# Shaping a nanobody against a DUF5069 protein

The nanobody covered a surface of loops and helices on a DUF5069 domain-containing protein from Nitrospiraceae, where acidic, basic and nonpolar side chains lay close together. All structures and binding effects described here were computed, not measured.

Target sequence: MKEDLDKVKQQARDLRDDKEAPRRPREKLAGYALAARALDKCRATLVGWQGEYLSNCPLDQRWLKFAEIDYQEFRAFVATGATDDEVANWIGQHARKRPQSEIDAWNKKEGAVQLS

Starting binder: EVQLVESGGGLVQAGDSLRLSCTASGRTSSIKTMAWFRQAPGKEREFVSVINLRRGSTDYADSVRGRFSISADSAKNTVYLQMNSLKPEDTAVYYCAVSTTSDEYLVAVFGYPIHWGQGTQVTVSS

Numbering runs sequentially along each chain, without an antibody scheme. Target residues are always labelled as such, and all others belong to the binder.

## CDR contacts around target D18 and R37

Round 1 made R55Y+Y105Q. In CDR2, R55 had formed a salt bridge with target D18, touched target A21 and hydrogen-bonded to target Y53. In CDR3, Y105 had rested against target P25 and R37. For this pair, the model expected binding to fall sharply. No reliable pose emerged, perhaps because two attachment points changed together, and the starting design remained the current lead.

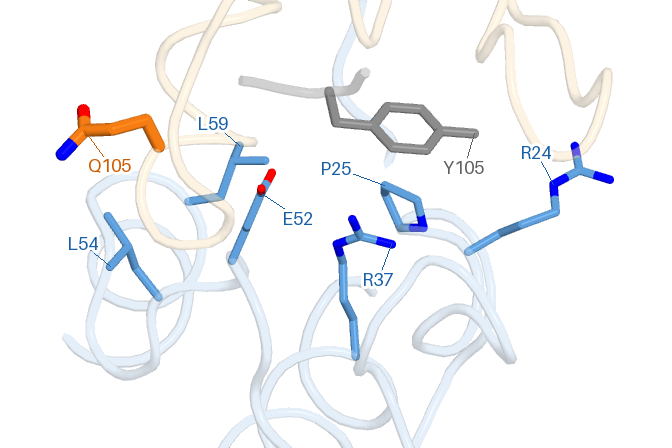
Y105Q overlaid on the earlier pose, with the old side chain gray, the new one orange and target residues, including P25 and R37, blue. Dashes in these pictures mark polar contacts in a single prediction; the description keeps to bonds found in a majority of the models.

Round 2 tried M34V+S102V. M34 in CDR1 had no lasting target contact, while S102 in CDR3 hydrogen-bonded to target D18 and E52. Due to these edits, the predicted interaction was reinforced, and the variant became the current lead. V34 stayed out of contact, but V102 lay against target D18, E52 and Y53. That packing may have outweighed the lost hydrogen bonds, though neither edit was tested alone.

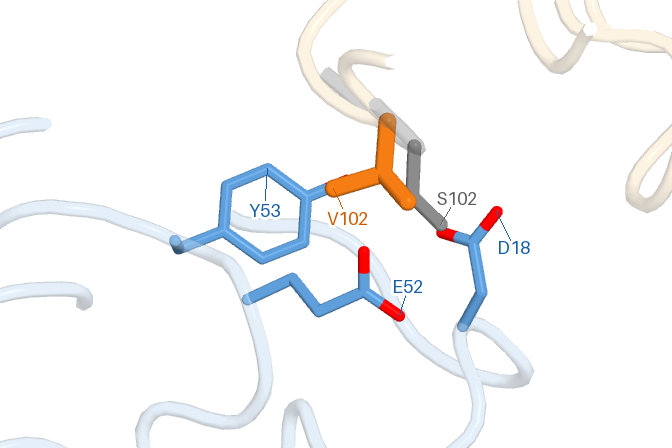
S102V beside target D18, E52 and Y53.

Round 3 made V102P+V109L, replacing that valine and another in CDR3 that touched target L59 and V113. With both applied, modelled binding stayed about flat, so neither was kept. P102 still met target E52 and Y53, and L109 met target V113, which apparently preserved enough packing.

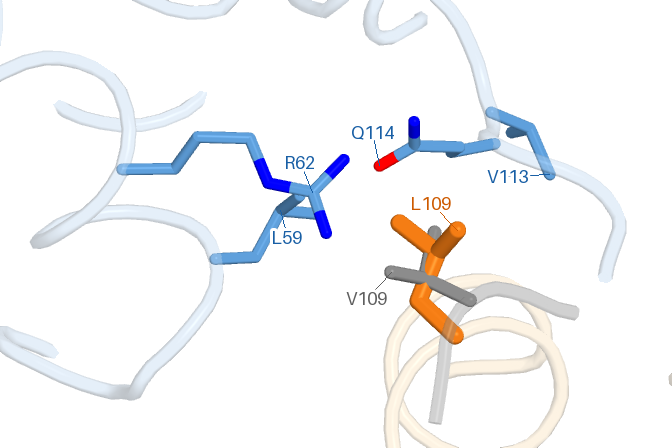
V109L near target L59, R62 and V113.

Round 4 introduced N52D in CDR2, where the asparagine had hydrogen-bonded to target D18. What happened to predicted binding was that it went far down. D52 held no steady contact, R55 lost its salt bridge to target D18, and V109 left target L59. Repulsion between the new carboxylate and target D18 was the likely cause.

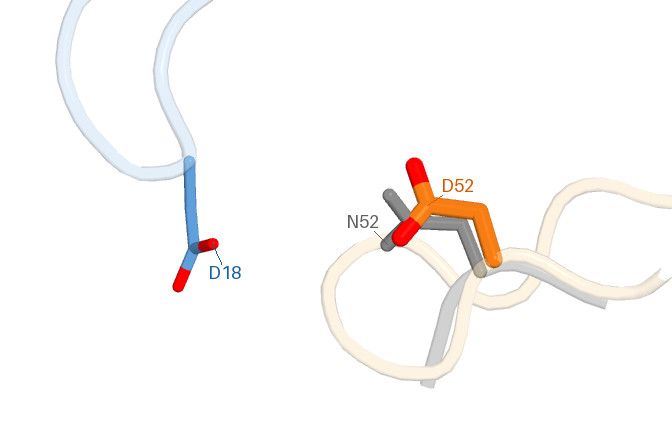
N52D with target D18.

## CDR3 and the helix around target L59

Round 5 tried Y105S+F110L. In the current lead, Y105 hydrogen-bonded to target R24 and touched target P25, R37 and V113, while F110 covered target P58 and L59. The model expected binding to drop steeply with this pair. It found no dependable pose, and the effects of removing the two rings could not be separated.

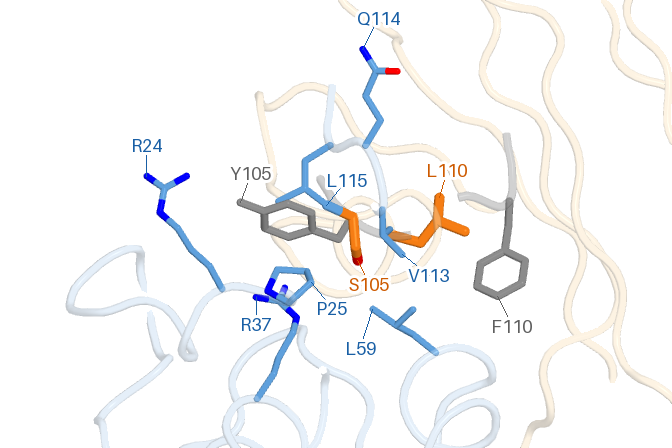
Y105S+F110L among target P25, R37, L59 and V113.

Round 6 made F110Q alone, exchanging the ring on target P58 and L59 for a polar amide. Owing to this edit, the computed interaction was strengthened, and the variant became the current lead. Q110 had no persistent partner and R55 lost touch with target A21, so the contacts did not explain the gain.

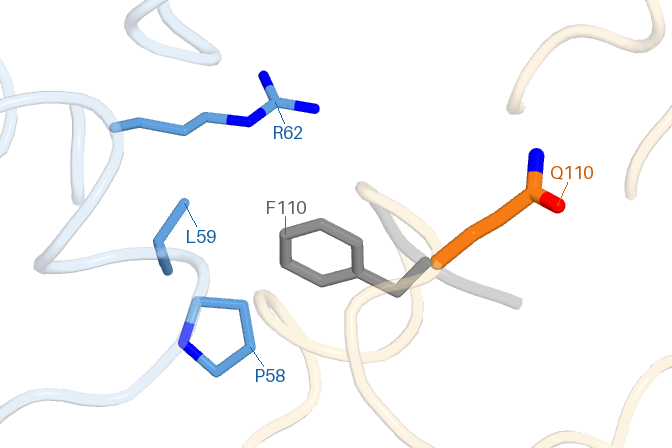
F110Q near target P58, L59 and R62.

Round 7 tested V109F, where the valine now only grazed target R62. When this edit was applied, predicted binding went down. F109 reached target L59, R62 and Q114, and R55 regained target A21. These added contacts left the loss unexplained, although the ring may have fitted awkwardly in this setting.

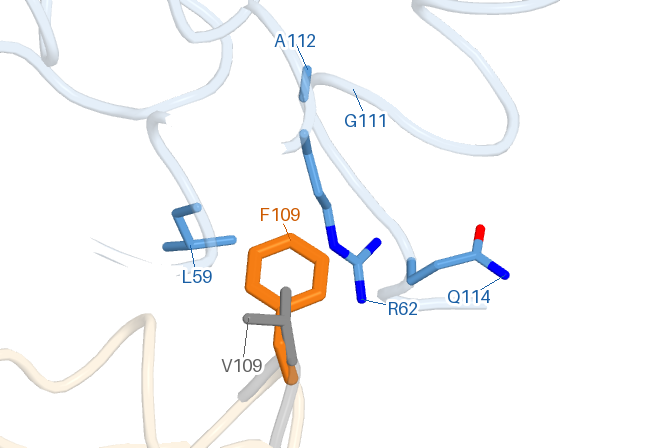
V109F near target L59, R62 and Q114.

Round 8 combined K32R+L106A. K32 in CDR1 had formed a salt bridge with target E52, and L106 in CDR3 had leaned on target C57. What happened to modelled binding was a steep decline. R32 only brushed target E52, and A106 made no stable contact, although Q110 gained target P58. Arginine kept the charge but perhaps not the geometry, and alanine was probably too short; either could have been responsible.

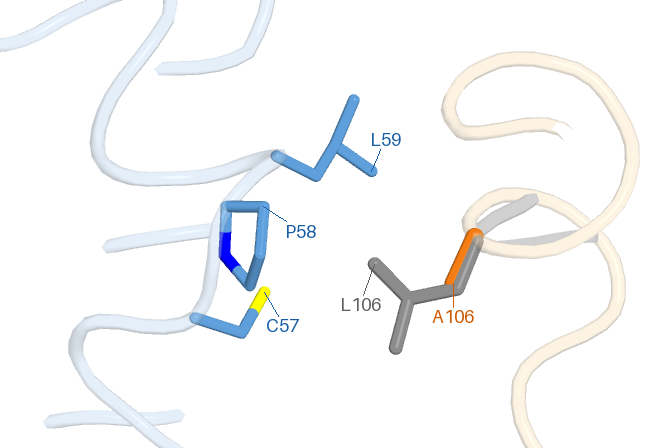
L106A with target C57, P58 and L59.

## The patch at target P25 and R37, and its surroundings

Round 9 made D103P+Y105E. D103 in CDR3 had formed salt bridges with target R37 and K41 and touched target Y53, while Y105 sat on target P25 and R37. For these edits, the model expected binding to fall heavily. No trustworthy pose remained. Proline cannot form salt bridges, and glutamate probably could not replace a ring's flat surface.

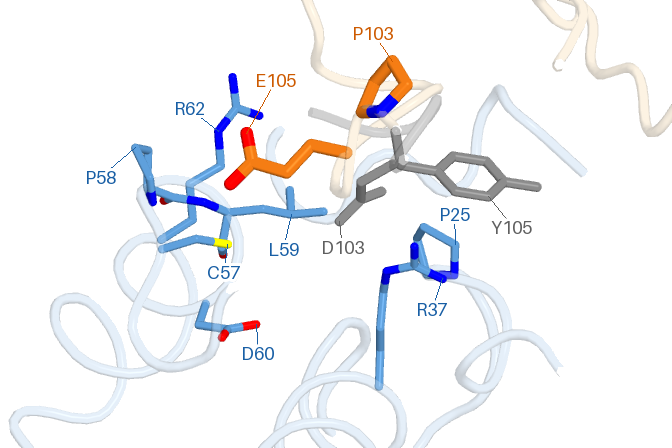
D103P+Y105E overlaid on the earlier pose, near target P25, R37 and L59.

Round 10 tried Y105V+Y112L, changing the tyrosine on target P25 and R37 and another in CDR3 that had no regular target partner. Due to the pair, the predicted interaction was badly undermined. The binder could not be placed with confidence. Valine may have lacked the reach, though Y112L could also have contributed.

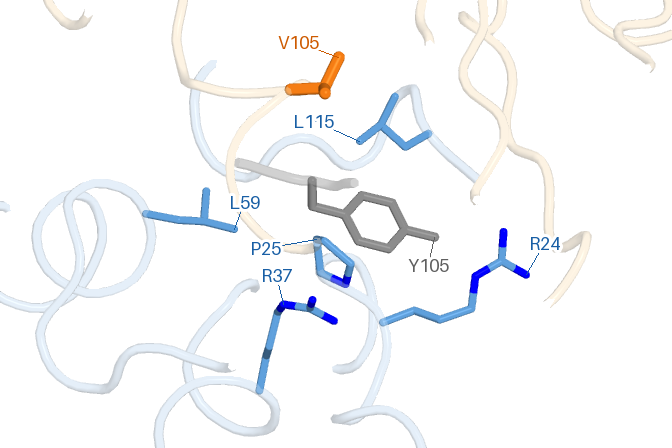
Y105V overlaid on the earlier pose, near target R24, P25 and R37.

Round 11 made Y112F, removing only the hydroxyl from that unengaged tyrosine. With this applied, computed binding stayed roughly level, and the edit was not kept. F112 touched target P58, a contact that seemed to add little.

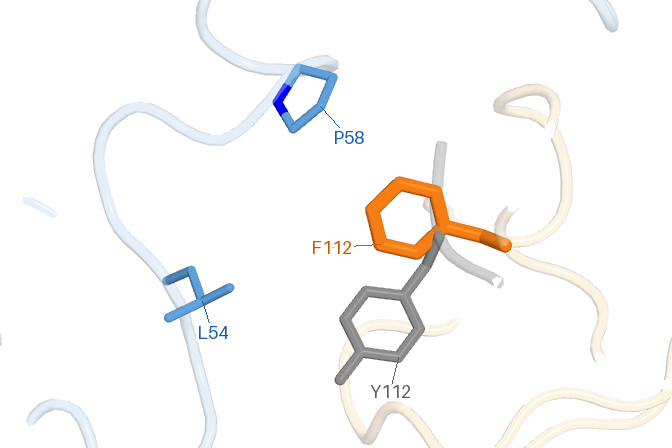
Y112F beside target L54 and P58.

Round 12 tested Y105W, enlarging the ring on target P25 and R37. What happened to predicted binding was that it went down. W105 kept both partners and added target R24 and V113, while L106 gained target P58. Since extra contacts did not help, tyrosine's size or hydroxyl probably suited this site better.

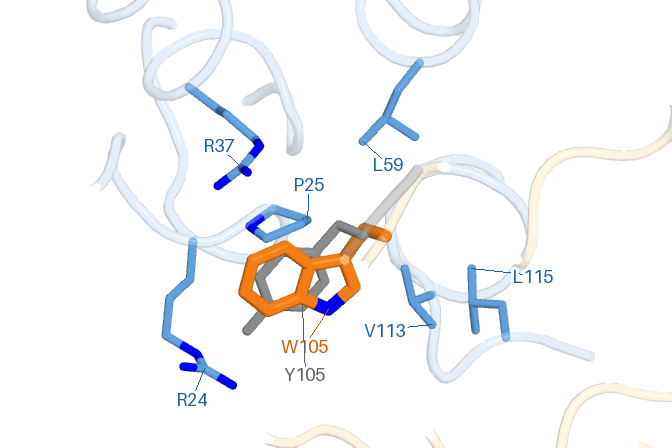
Y105W among target R24, P25, R37 and V113.

Round 13 combined Y105N+Y112P, again replacing the ring on target P25 and R37 and the unengaged tyrosine. Here the model expected binding to fall a long way. No credible pose appeared. A small amide probably offered too little packing surface, and proline may have distorted CDR3.

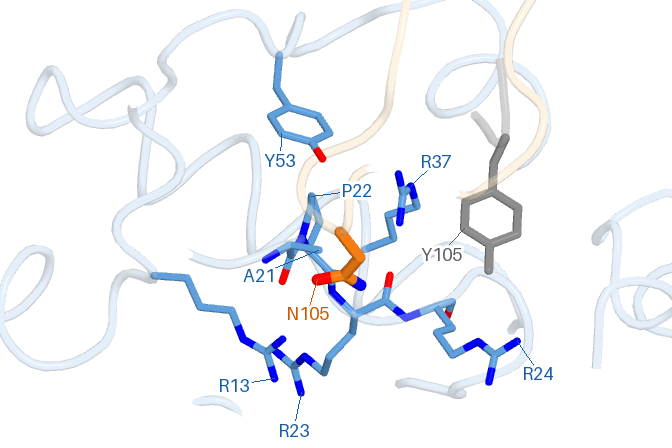
Y105N overlaid on the earlier pose, near target R24, R37 and Y53.

Round 14 made V102T+Y105M. V102 had touched target D18, E52 and Y53, and Y105 target P25 and R37. Through these edits, the modelled interaction was greatly weakened. Yet T102 hydrogen-bonded to target D18 and kept its other partners, M105 added target R24 and L115, and D59 gained packing and a hydrogen bond with target S116. The contacts did not account for the loss, though flexible methionine may have been a poor substitute for a rigid ring.

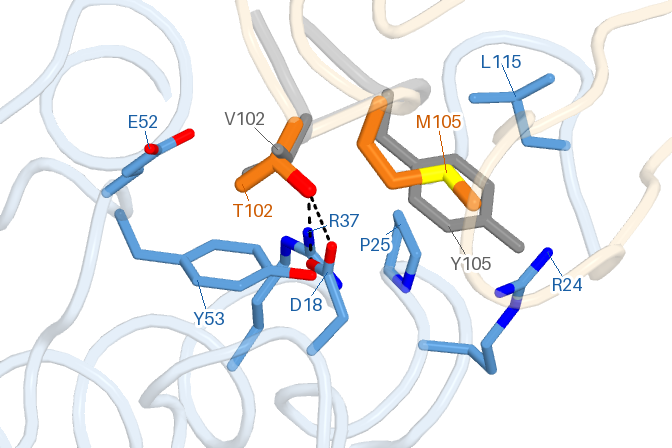
V102T+Y105M with target D18, P25, R37 and E52.

## CDR2 and CDR3 together

Round 15 tried T58Y+Y112R. T58 in CDR2 had only skimmed target R24, and Y112 had no consistent contact. When both were applied, predicted binding went far down. Y58 still skimmed target R24 and R112 found no partner, while L106 lost target C57 and R55 regained target A21. An indirect shift of the loops was one possible cause.

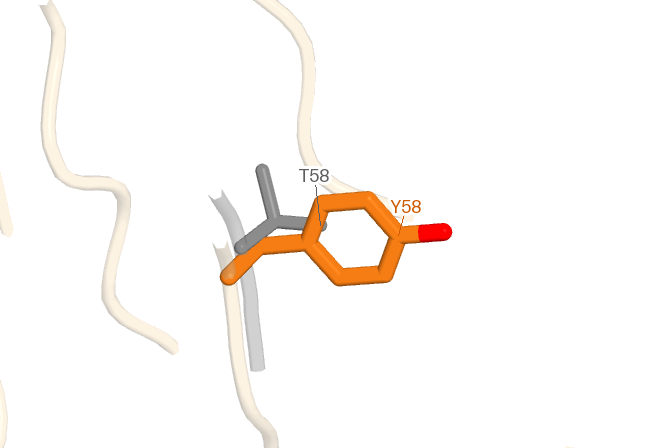
T58Y, with no target residue close enough to be drawn.

Round 16 combined R55I+Y105S. R55 had held a salt bridge to target D18 and a hydrogen bond to target Y53, and Y105 had covered target P25 and R37. What happened to computed binding was a large drop. As in round 1, no reliable pose was found, plausibly because a charge pair and an aromatic contact went together.

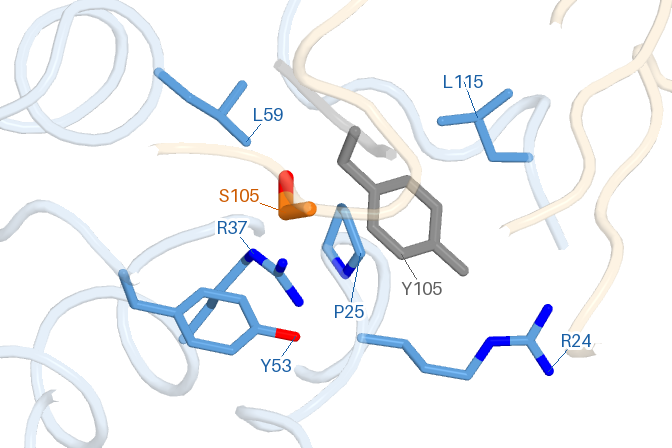
Y105S overlaid on the earlier pose, near target P25, R37 and Y53.

## CDR3 and the target's C-terminal loop

Round 17 made A108L+V109F in CDR3, where A108 had only lightly touched target L115, and V109 target R62. For this pair, the model expected binding to rise, and the variant became the current lead. L108 nestled against target V113 and L115, and F109 against target P58, L59 and R62. Y105 also gained target L59, and R55 target A21. V109F alone had set back the same lead, so A108L made the difference, perhaps by filling a nonpolar gap and seating the ring differently. Leucine was never tested without the ring.

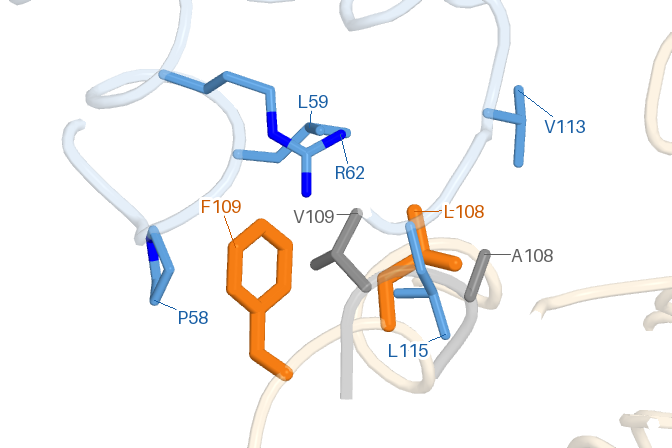
A108L+V109F, with the old binder overlaid on the new pose, near target P58, L59, R62, V113 and L115.

Round 18 tested T101S, at a CDR3 position with no sustained target contact. Due to this edit, the predicted interaction was undermined, and threonine stayed. S101 also lacked a partner, and Y60 gained a backbone hydrogen bond with target R26. Neither explained the loss, though threonine's methyl group may have supported the loop's shape.

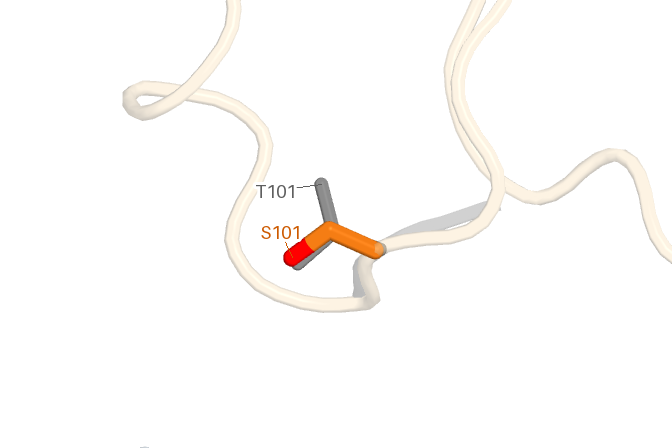
T101S, with no target residue near enough to be shown.

## The whole interface

The best design came from round 17 and carried M34V+S102V+A108L+V109F+F110Q. It was predicted to bind far better than the start, with a confidently modelled interface.

Final binder: EVQLVESGGGLVQAGDSLRLSCTASGRTSSIKTVAWFRQAPGKEREFVSVINLRRGSTDYADSVRGRFSISADSAKNTVYLQMNSLKPEDTAVYYCAVSTTVDEYLVLFQGYPIHWGQGTQVTVSS

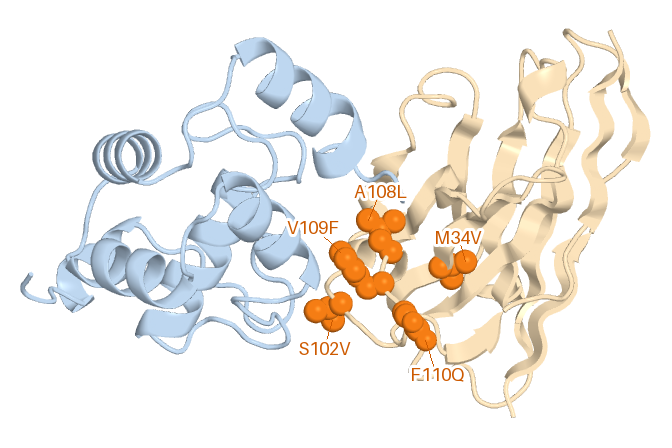
The final complex, with the target pale blue, the binder pale orange and the side chains that differ from the start as orange spheres.

The predictions favored matched charges: K32, R54 and R55 facing the acidic patch of target D18 and E52, D103 facing target R37 and K41, and D59 facing target R24. They favored tyrosine at 105 on target P25 and R37. Every variant replacing it fared worse, although only tryptophan was tested alone.

Nonpolar packing completed the preferred interface, with V102 on target E52 and Y53, L106 on target C57, L108 and framework F47 on target V113 and L115, and F109 on target P58, L59 and R62. The predictions preferred glutamine to phenylalanine at 110 and threonine to serine at 101. They argued against an acid at 52 beside target D18, and against phenylalanine at 109 without leucine at 108.